# Minibinder edits against a pyrroline-5-carboxylate reductase domain protein

The target was a Flavobacteriaceae protein containing a pyrroline-5-carboxylate reductase catalytic N-terminal domain. Its binding site combined an exposed tryptophan, charged helical residues and neighbouring polar loops.

Target sequence: MMTPKTMAILGDTGKFSPAMLEILARLDLRLLFVSEDEALKKELKKELRDLKTIGEIDFTGCEREGCWEADIIVLYKPDANRSSHMERIKEVATQKIVLVISDEIGPQEIGGLKKLLPNSMVVQVAFSTQQKNIKVCSEDIKVKAEVKRLFEPSGIQIN

Starting binder, 64 residues: PSRRKGGATEQELQEAARLFVELVEAPSPEERERLRRELERIAERSPNRRFARRLRERIARAMQ

Backbone model:
Amino acid sequence: MMTPKTMAILGDTGKFSPAMLEILARLDLRLLFVSEDEALKKELKKELRDLKTIGEIDFTGCEREGCWEADIIVLYKPDANRSSHMERIKEVATQKIVLVISDEIGPQEIGGLKKLLPNSMVVQVAFSTQQKNIKVCSEDIKVKAEVKRLFEPSGIQIN
Amino acid sequence: PSRRKGGATEQELQEAARLFVELVEAPSPEERERLRRELERIAERSPNRRFARRLRERIARAMQ
Repeated sequence: MMTPKTMAILGDTGKFSPAMLEILARLDLRLLFVSEDEALKKELKKELRDLKTIGEIDFTGCEREGCWEADIIVLYKPDANRSSHMERIKEVATQKIVLVISDEIGPQEIGGLKKLLPNSMVVQVAFSTQQKNIKVCSEDIKVKAEVKRLFEPSGIQIN
Repeated sequence: PSRRKGGATEQELQEAARLFVELVEAPSPEERERLRRELERIAERSPNRRFARRLRERIARAMQ
């Protein structure tokens, strides 16, 4: 059982909620954002610095390299047309936890992602801004526990 | 900027990633050991020491 070292964050939508950034700021790991958007990088650096982020904050413009370095890959609010995206990272996501952070994706969509990433441990994390909690959705007791431990330093309620 | 130090070339990364998929899918301990040795050779030949170190860490974790 490994302790996560680097979390690569994909889905450069530029739309991290303030609450999500507060959660990320408390995680005890290196945050590696995948983005080529210089304005977004500047904004994220400022916001995460203001939150006194615990871990290192890094950026890469190469998605495959970011996923390769990562111990955990995060898909933040992934778009509906994600098949080609998953195909691009499938090999570099092998034997890694892939966190899907979205409260808008149901069991059917998660099943589809698991089929697209057959050698990854795909786990949905549902974040509720209104209730200020997360729900970790996994049938794998060990993986579920590991993901819950990942978020414990944030202080958010974990269901 | 887009510039990154210590990274793997696309070719090294592609080869290592493909071999890891084969390793995960390997049906026998003999095939797993052959694939481990191939991955070790990539790490040994790589001029990129950061990539080689990470690859060895990945190999060790995969063989647990």

The binder's first helix lay across target R64, E65, W68 and E91 and reached target T94, Q95 and N119. Its third helix met target W68, E69, D71 and K96. All structures and binding outcomes here were computational estimates, and none was measured. Each mutant was built on and compared with the baseline, the best design up to that point. Residues belong to the binder unless labelled as the target's.

## T9S, E10D, F20Y and V21Q

T9 had no steady contact, E10 formed a salt bridge with target R64, and F20 and V21 rested on target W68 and E91, respectively. The mutant underperformed in silico. It could not be docked reliably, leaving the responsible edit unclear.

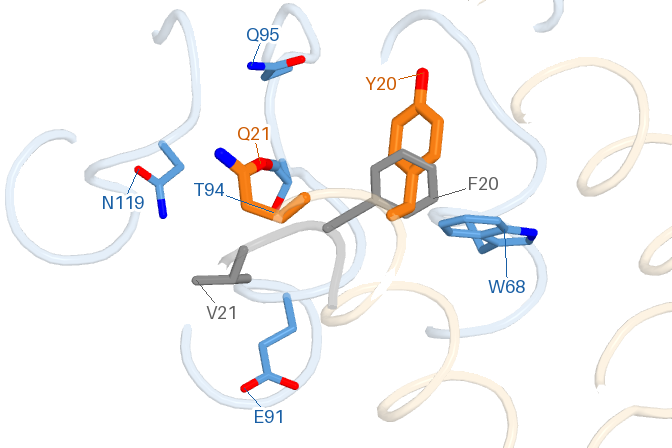
V21Q and F20Y near target W68, E91 and T94, with old side chains gray, new ones orange and target residues blue. Dashes in these pictures mark polar contacts in a single prediction; the discussion ignores those that don't recur across predictions.

## V24N and E57W

V24 sat against target T94 and Q95, while E57 in the third helix had no lasting contact. This pair was predicted to impair binding, and no dependable pose emerged. Replacing valine with a polar amide may have spoiled the packing, although the tryptophan could also have contributed.

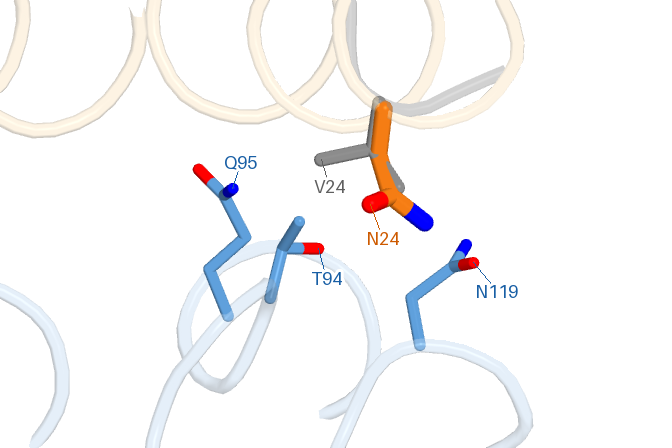
V24N, laid onto the earlier pose, beside target T94, Q95 and N119.

## L13Q and V21T

In the first helix, L13 nestled among target R64, E65 and W68, and V21 leaned on target E91. The mutant ranked lower, with its placement uncertain. Both edits made hydrophobic contacts more polar, and this pairing could not separate their effects.

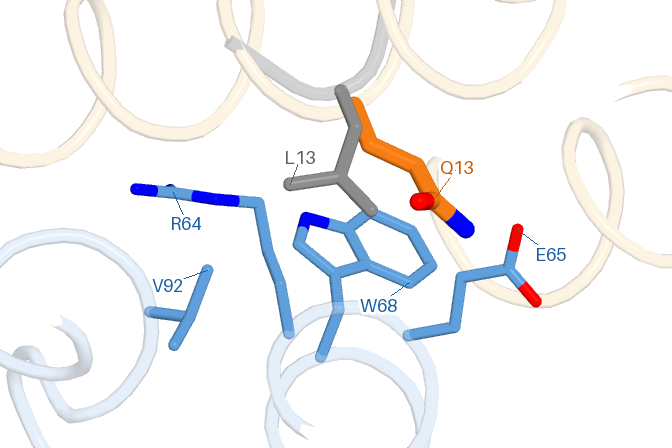
L13Q among target R64, E65, W68 and V92.

## P1N and G7K

In the N-terminal loop, P1 had no regular partner and G7 grazed target E65. The edits were predicted to be harmless but brought no gain. Neither new residue held a contact, despite the acidic residue nearby for lysine.

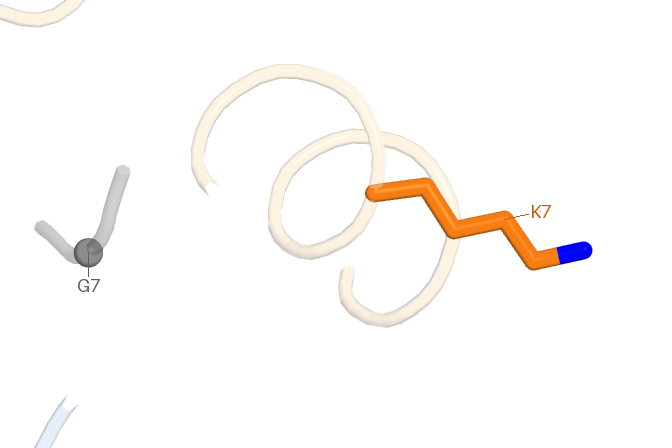
G7K, with the old binder laid onto the new pose.

## V21T

Here the valine resting on target E91 was changed alone. The mutant outperformed the baseline in silico and replaced it. T21 hydrogen-bonded to target T94 and the backbone of target E91. Threonine keeps valine's branched shape while adding a hydroxyl, which probably suited this polar spot. F20 also shifted from target W68 to T94, while A17 and R58 settled against target W68. In hindsight, L13Q was the likely liability in the earlier pair.

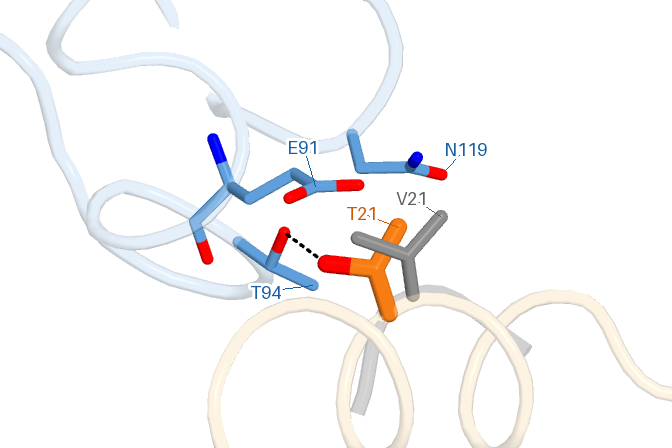
V21T beside target E91, T94 and N119.

## R18Q and A62V

R18 in the first helix brushed target E91, and A62 in the third brushed target Q95. Together the edits were predicted to be harmful. Both contacts stayed faint, offering no explanation, though losing a positive charge near the glutamate may have mattered.

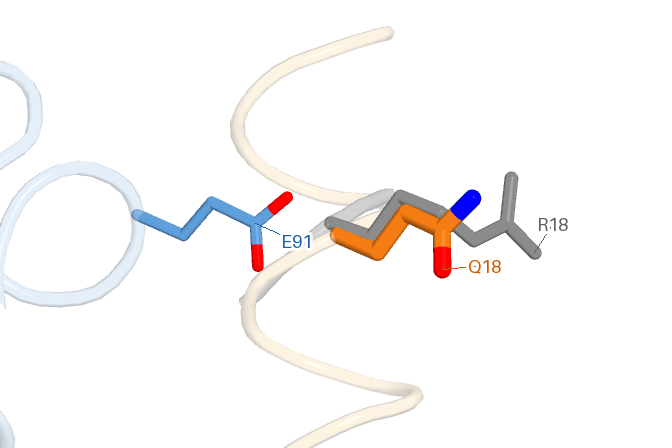
R18Q next to target E91.

## R4P, T21A, F51S and L55F

R4 only grazed target E65 in this baseline, T21 hydrogen-bonded to target E91 and T94, and F51 and L55 lay against target W68. The mutant ranked far lower and had no trustworthy pose. Removing the threonine hydroxyl while reshaping the hydrophobic cover of the tryptophan plausibly disrupted both patches, but no edit was isolated.

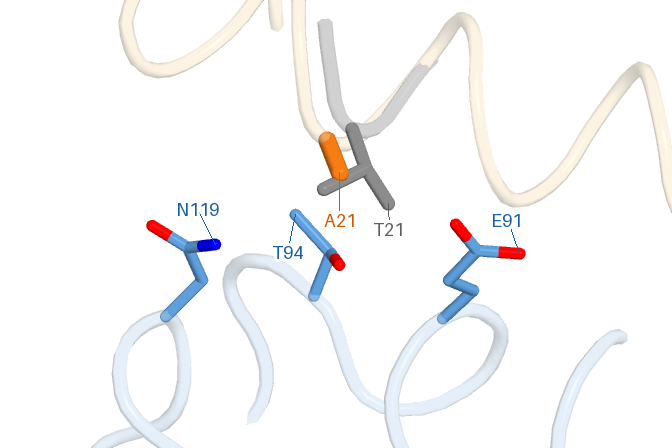
T21A, laid onto the earlier pose, near target E91, T94 and N119.

## F20Y

The phenylalanine now lay against target T94. Adding a hydroxyl was predicted to impair binding. Y20 kept that contact and even gained a hydrogen bond to target Q95, so the contacts did not explain the decline. Perhaps the bond failed to repay the cost of stripping water from the hydroxyl.

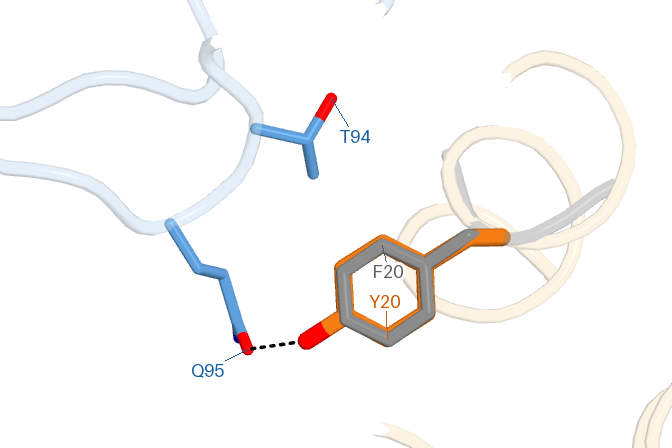
F20Y beside target T94 and Q95.

## R3P and R54L

R3 in the N-terminal loop had no stable partner, and R54 in the third helix skimmed target W68 and E69. The pair was predicted to improve binding and was carried forward. L54 packed against target E69, and A17 reached target V92, while R58 lost its packing on target W68. Leucine may have fitted the glutamate's carbon stem better than flexible arginine did. P3 made no steady contact but could have helped by stiffening the loop.

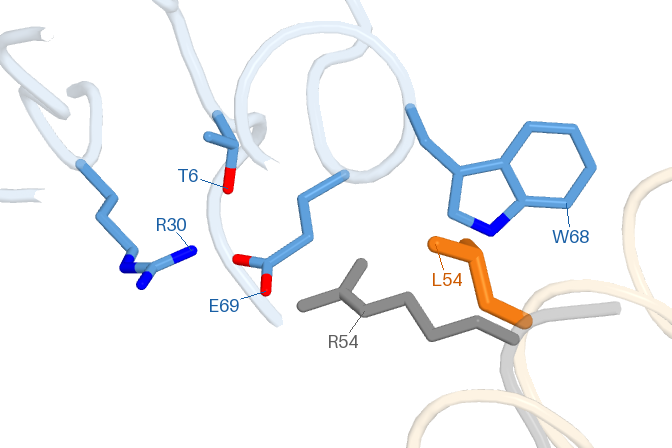
R54L with target T6, R30, W68 and E69.

## P1S and Q14N

P1 still lacked a partner, and Q14 in the first helix made only glancing contact with target E91. This mutant ranked higher and became the baseline. N14 hydrogen-bonded to target R64, although E10 lost its salt bridge to that arginine and A17 left target V92. The shorter amide may have been better placed, but S1, which held no contact, could not be ruled out.

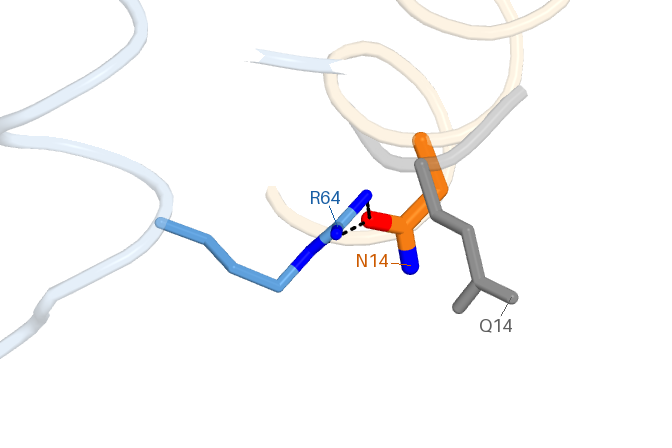
Q14N next to target R64.

## L13N and L54I

L13 was seated among target R64, E65 and W68, while L54 lay against target W68 and E69. The mutant underperformed by a wide margin in silico. N13 retained only target W68, whereas I54 kept both partners and A16 gained packing on the tryptophan. As with glutamine, a polar residue at 13 probably filled leucine's place poorly. Isoleucine, less favourable in helices, may have added to the loss.

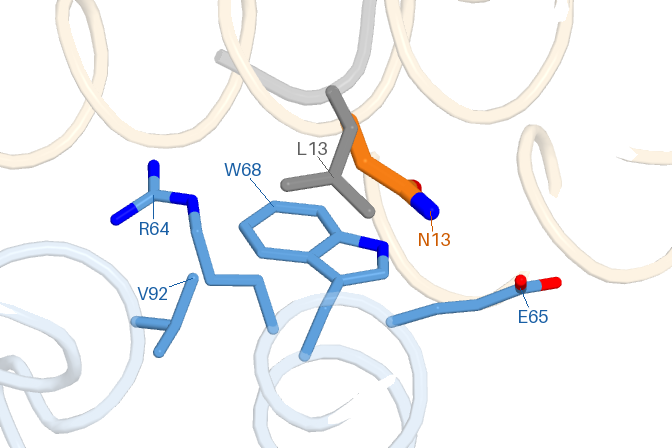
L13N among target R64, E65, W68 and V92.

## S2P, A8P, R18K and E44S

S2 and A8 in the N-terminal loop and E44 in the second helix had no persistent contacts, while R18 leaned on target E91. The set was predicted to be helpful and entered the baseline. K18 kept that packing, P2 and P8 lightly touched target C62 and E65, respectively, and S44 remained unengaged. S1 now hydrogen-bonded to target E36 and packed against target E36 and G61. The prolines may have ordered the loop, though credit belonged to the whole set.

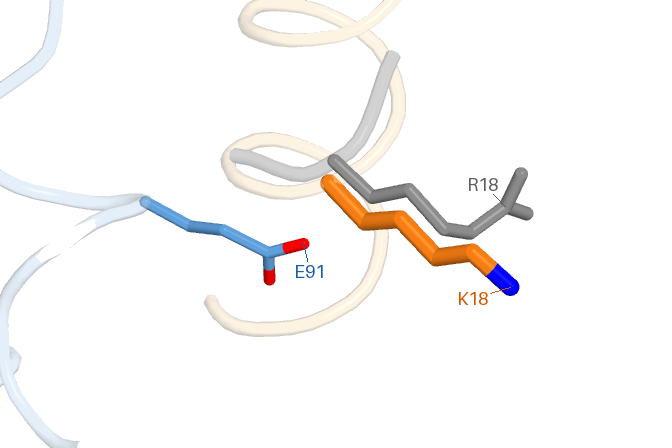
R18K beside target E91.

## E10M and R45G

Neither E10 in the first helix nor R45 in the second had a steady partner by then. The mutant ranked level with the baseline, which was kept. M10 just reached target C62, G45 stayed clear, and S1 lost its packing on target E36. These peripheral changes apparently mattered little.

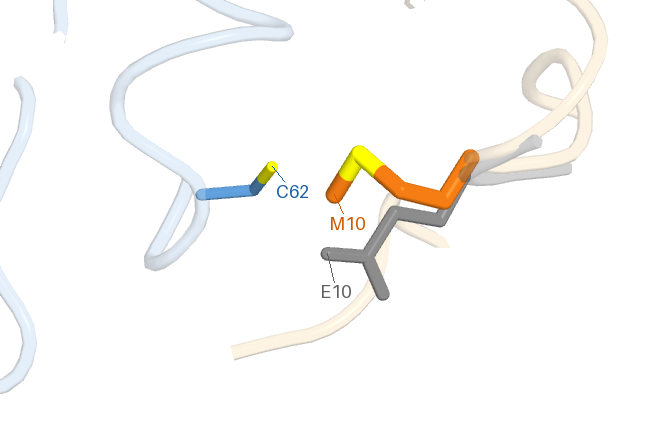
E10M near target C62.

## R37Q

R37 lay in the second helix, without regular target contact. The edit was predicted to be harmless, with no advantage. Q37 was equally uninvolved, suggesting that this charge contributed little.

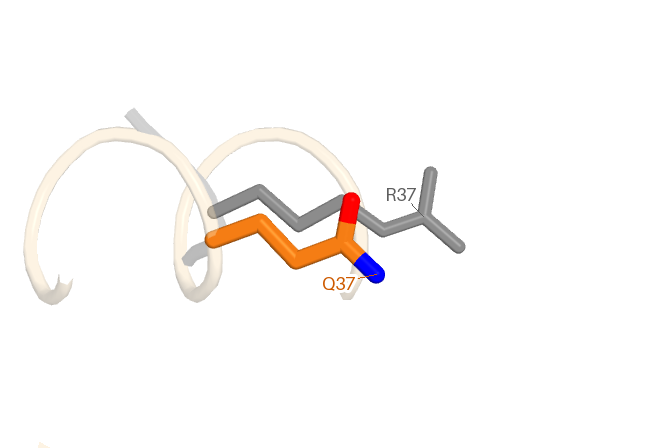
R37Q, with no target residue close enough to draw.

## P8K and L54V

P8 lightly touched target E65, and L54 rested on target E69. These edits were predicted to impair binding severely. K8 found no partner, V54 shifted to target W68, and S1 lost its contacts with target E36 and G61. R58 gained packing on target K96 and R61 a salt bridge with target D71, evidently without compensating. A looser loop, a shorter branched residue at 54, or both may have been responsible.

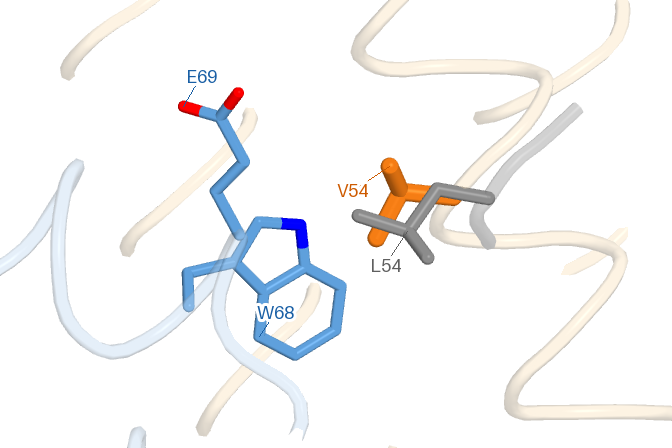
L54V beside target W68 and E69.

## R45G and E57Q

R45 in the second helix and E57 in the third both lacked steady contacts. The mutant performed about the same in silico and was not adopted. Neither replacement engaged the target, consistent with both positions lying outside the interface.

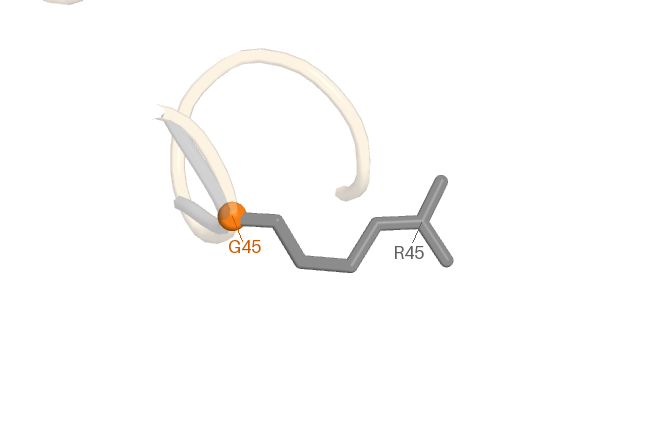
R45G, with no target residue close enough to draw.

## L13F, K18F, F20W and A62R

L13 contacted target R64, E65 and W68, and K18 target E91. F20 lay on target T94 and Q95, and A62 skimmed the latter. The combination was predicted to be very harmful and yielded no reliable pose. The bulkier side chains may have crowded the interface, though their individual effects were unresolved.

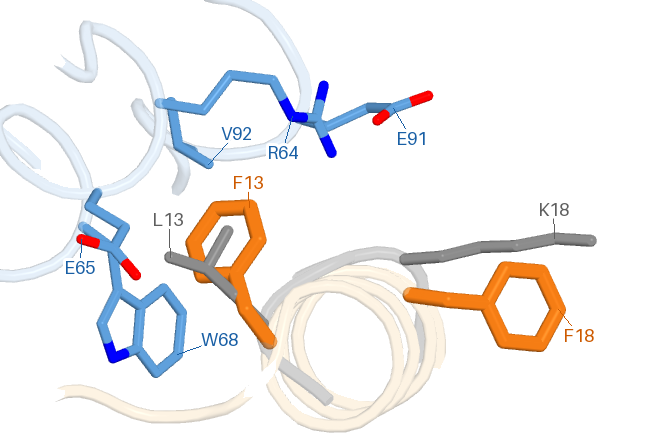
L13F and K18F near target R64, E65, W68, E91 and V92.

## The best design

The best design carried P1S, S2P, R3P, A8P, Q14N, R18K, V21T, E44S and R54L. It ranked far higher than the start and had a confidently modelled interface.

Final sequence: SPPRKGGPTEQELNEAAKLFTELVEAPSPEERERLRRELERIASRSPNRRFARLLRERIARAMQ

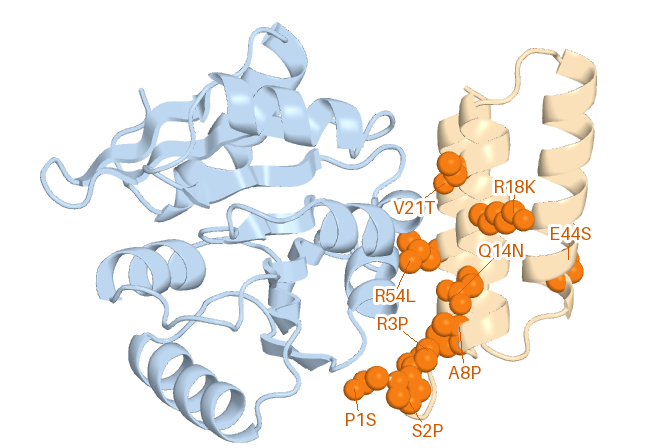
The final complex, with the target pale blue, the binder pale orange and changed side chains as orange spheres.

## What the predictions favoured

The predictions favoured a hydrophobic cover for target W68, supplied by L13, A16, A17, F51 and L55. Leucine at 54 lay beside it on target E69, while F20 and V24 packed against target T94 and Q95.

Well-placed polar groups surrounded this patch. The best-supported was T21, whose hydroxyl suited target E91 and T94. Position 14 favoured a short amide facing target R64, on less direct evidence, and position 18 stayed basic beside target E91. E25 hydrogen-bonded to target N119, and R58 to the backbone of target W68, E69 and A70. In the proline-rich N-terminal loop, S1 reached target E36, and R4 formed salt bridges with target D58, E65 and E69.

The clearest thing to avoid was tyrosine at 20, despite its extra hydrogen bond. Combined edits also argued against amides at 13 or 24, isoleucine or valine at 54, and added bulk along the first helix. Positions 37, 45 and 57 offered no predicted gain in the substitutions tried.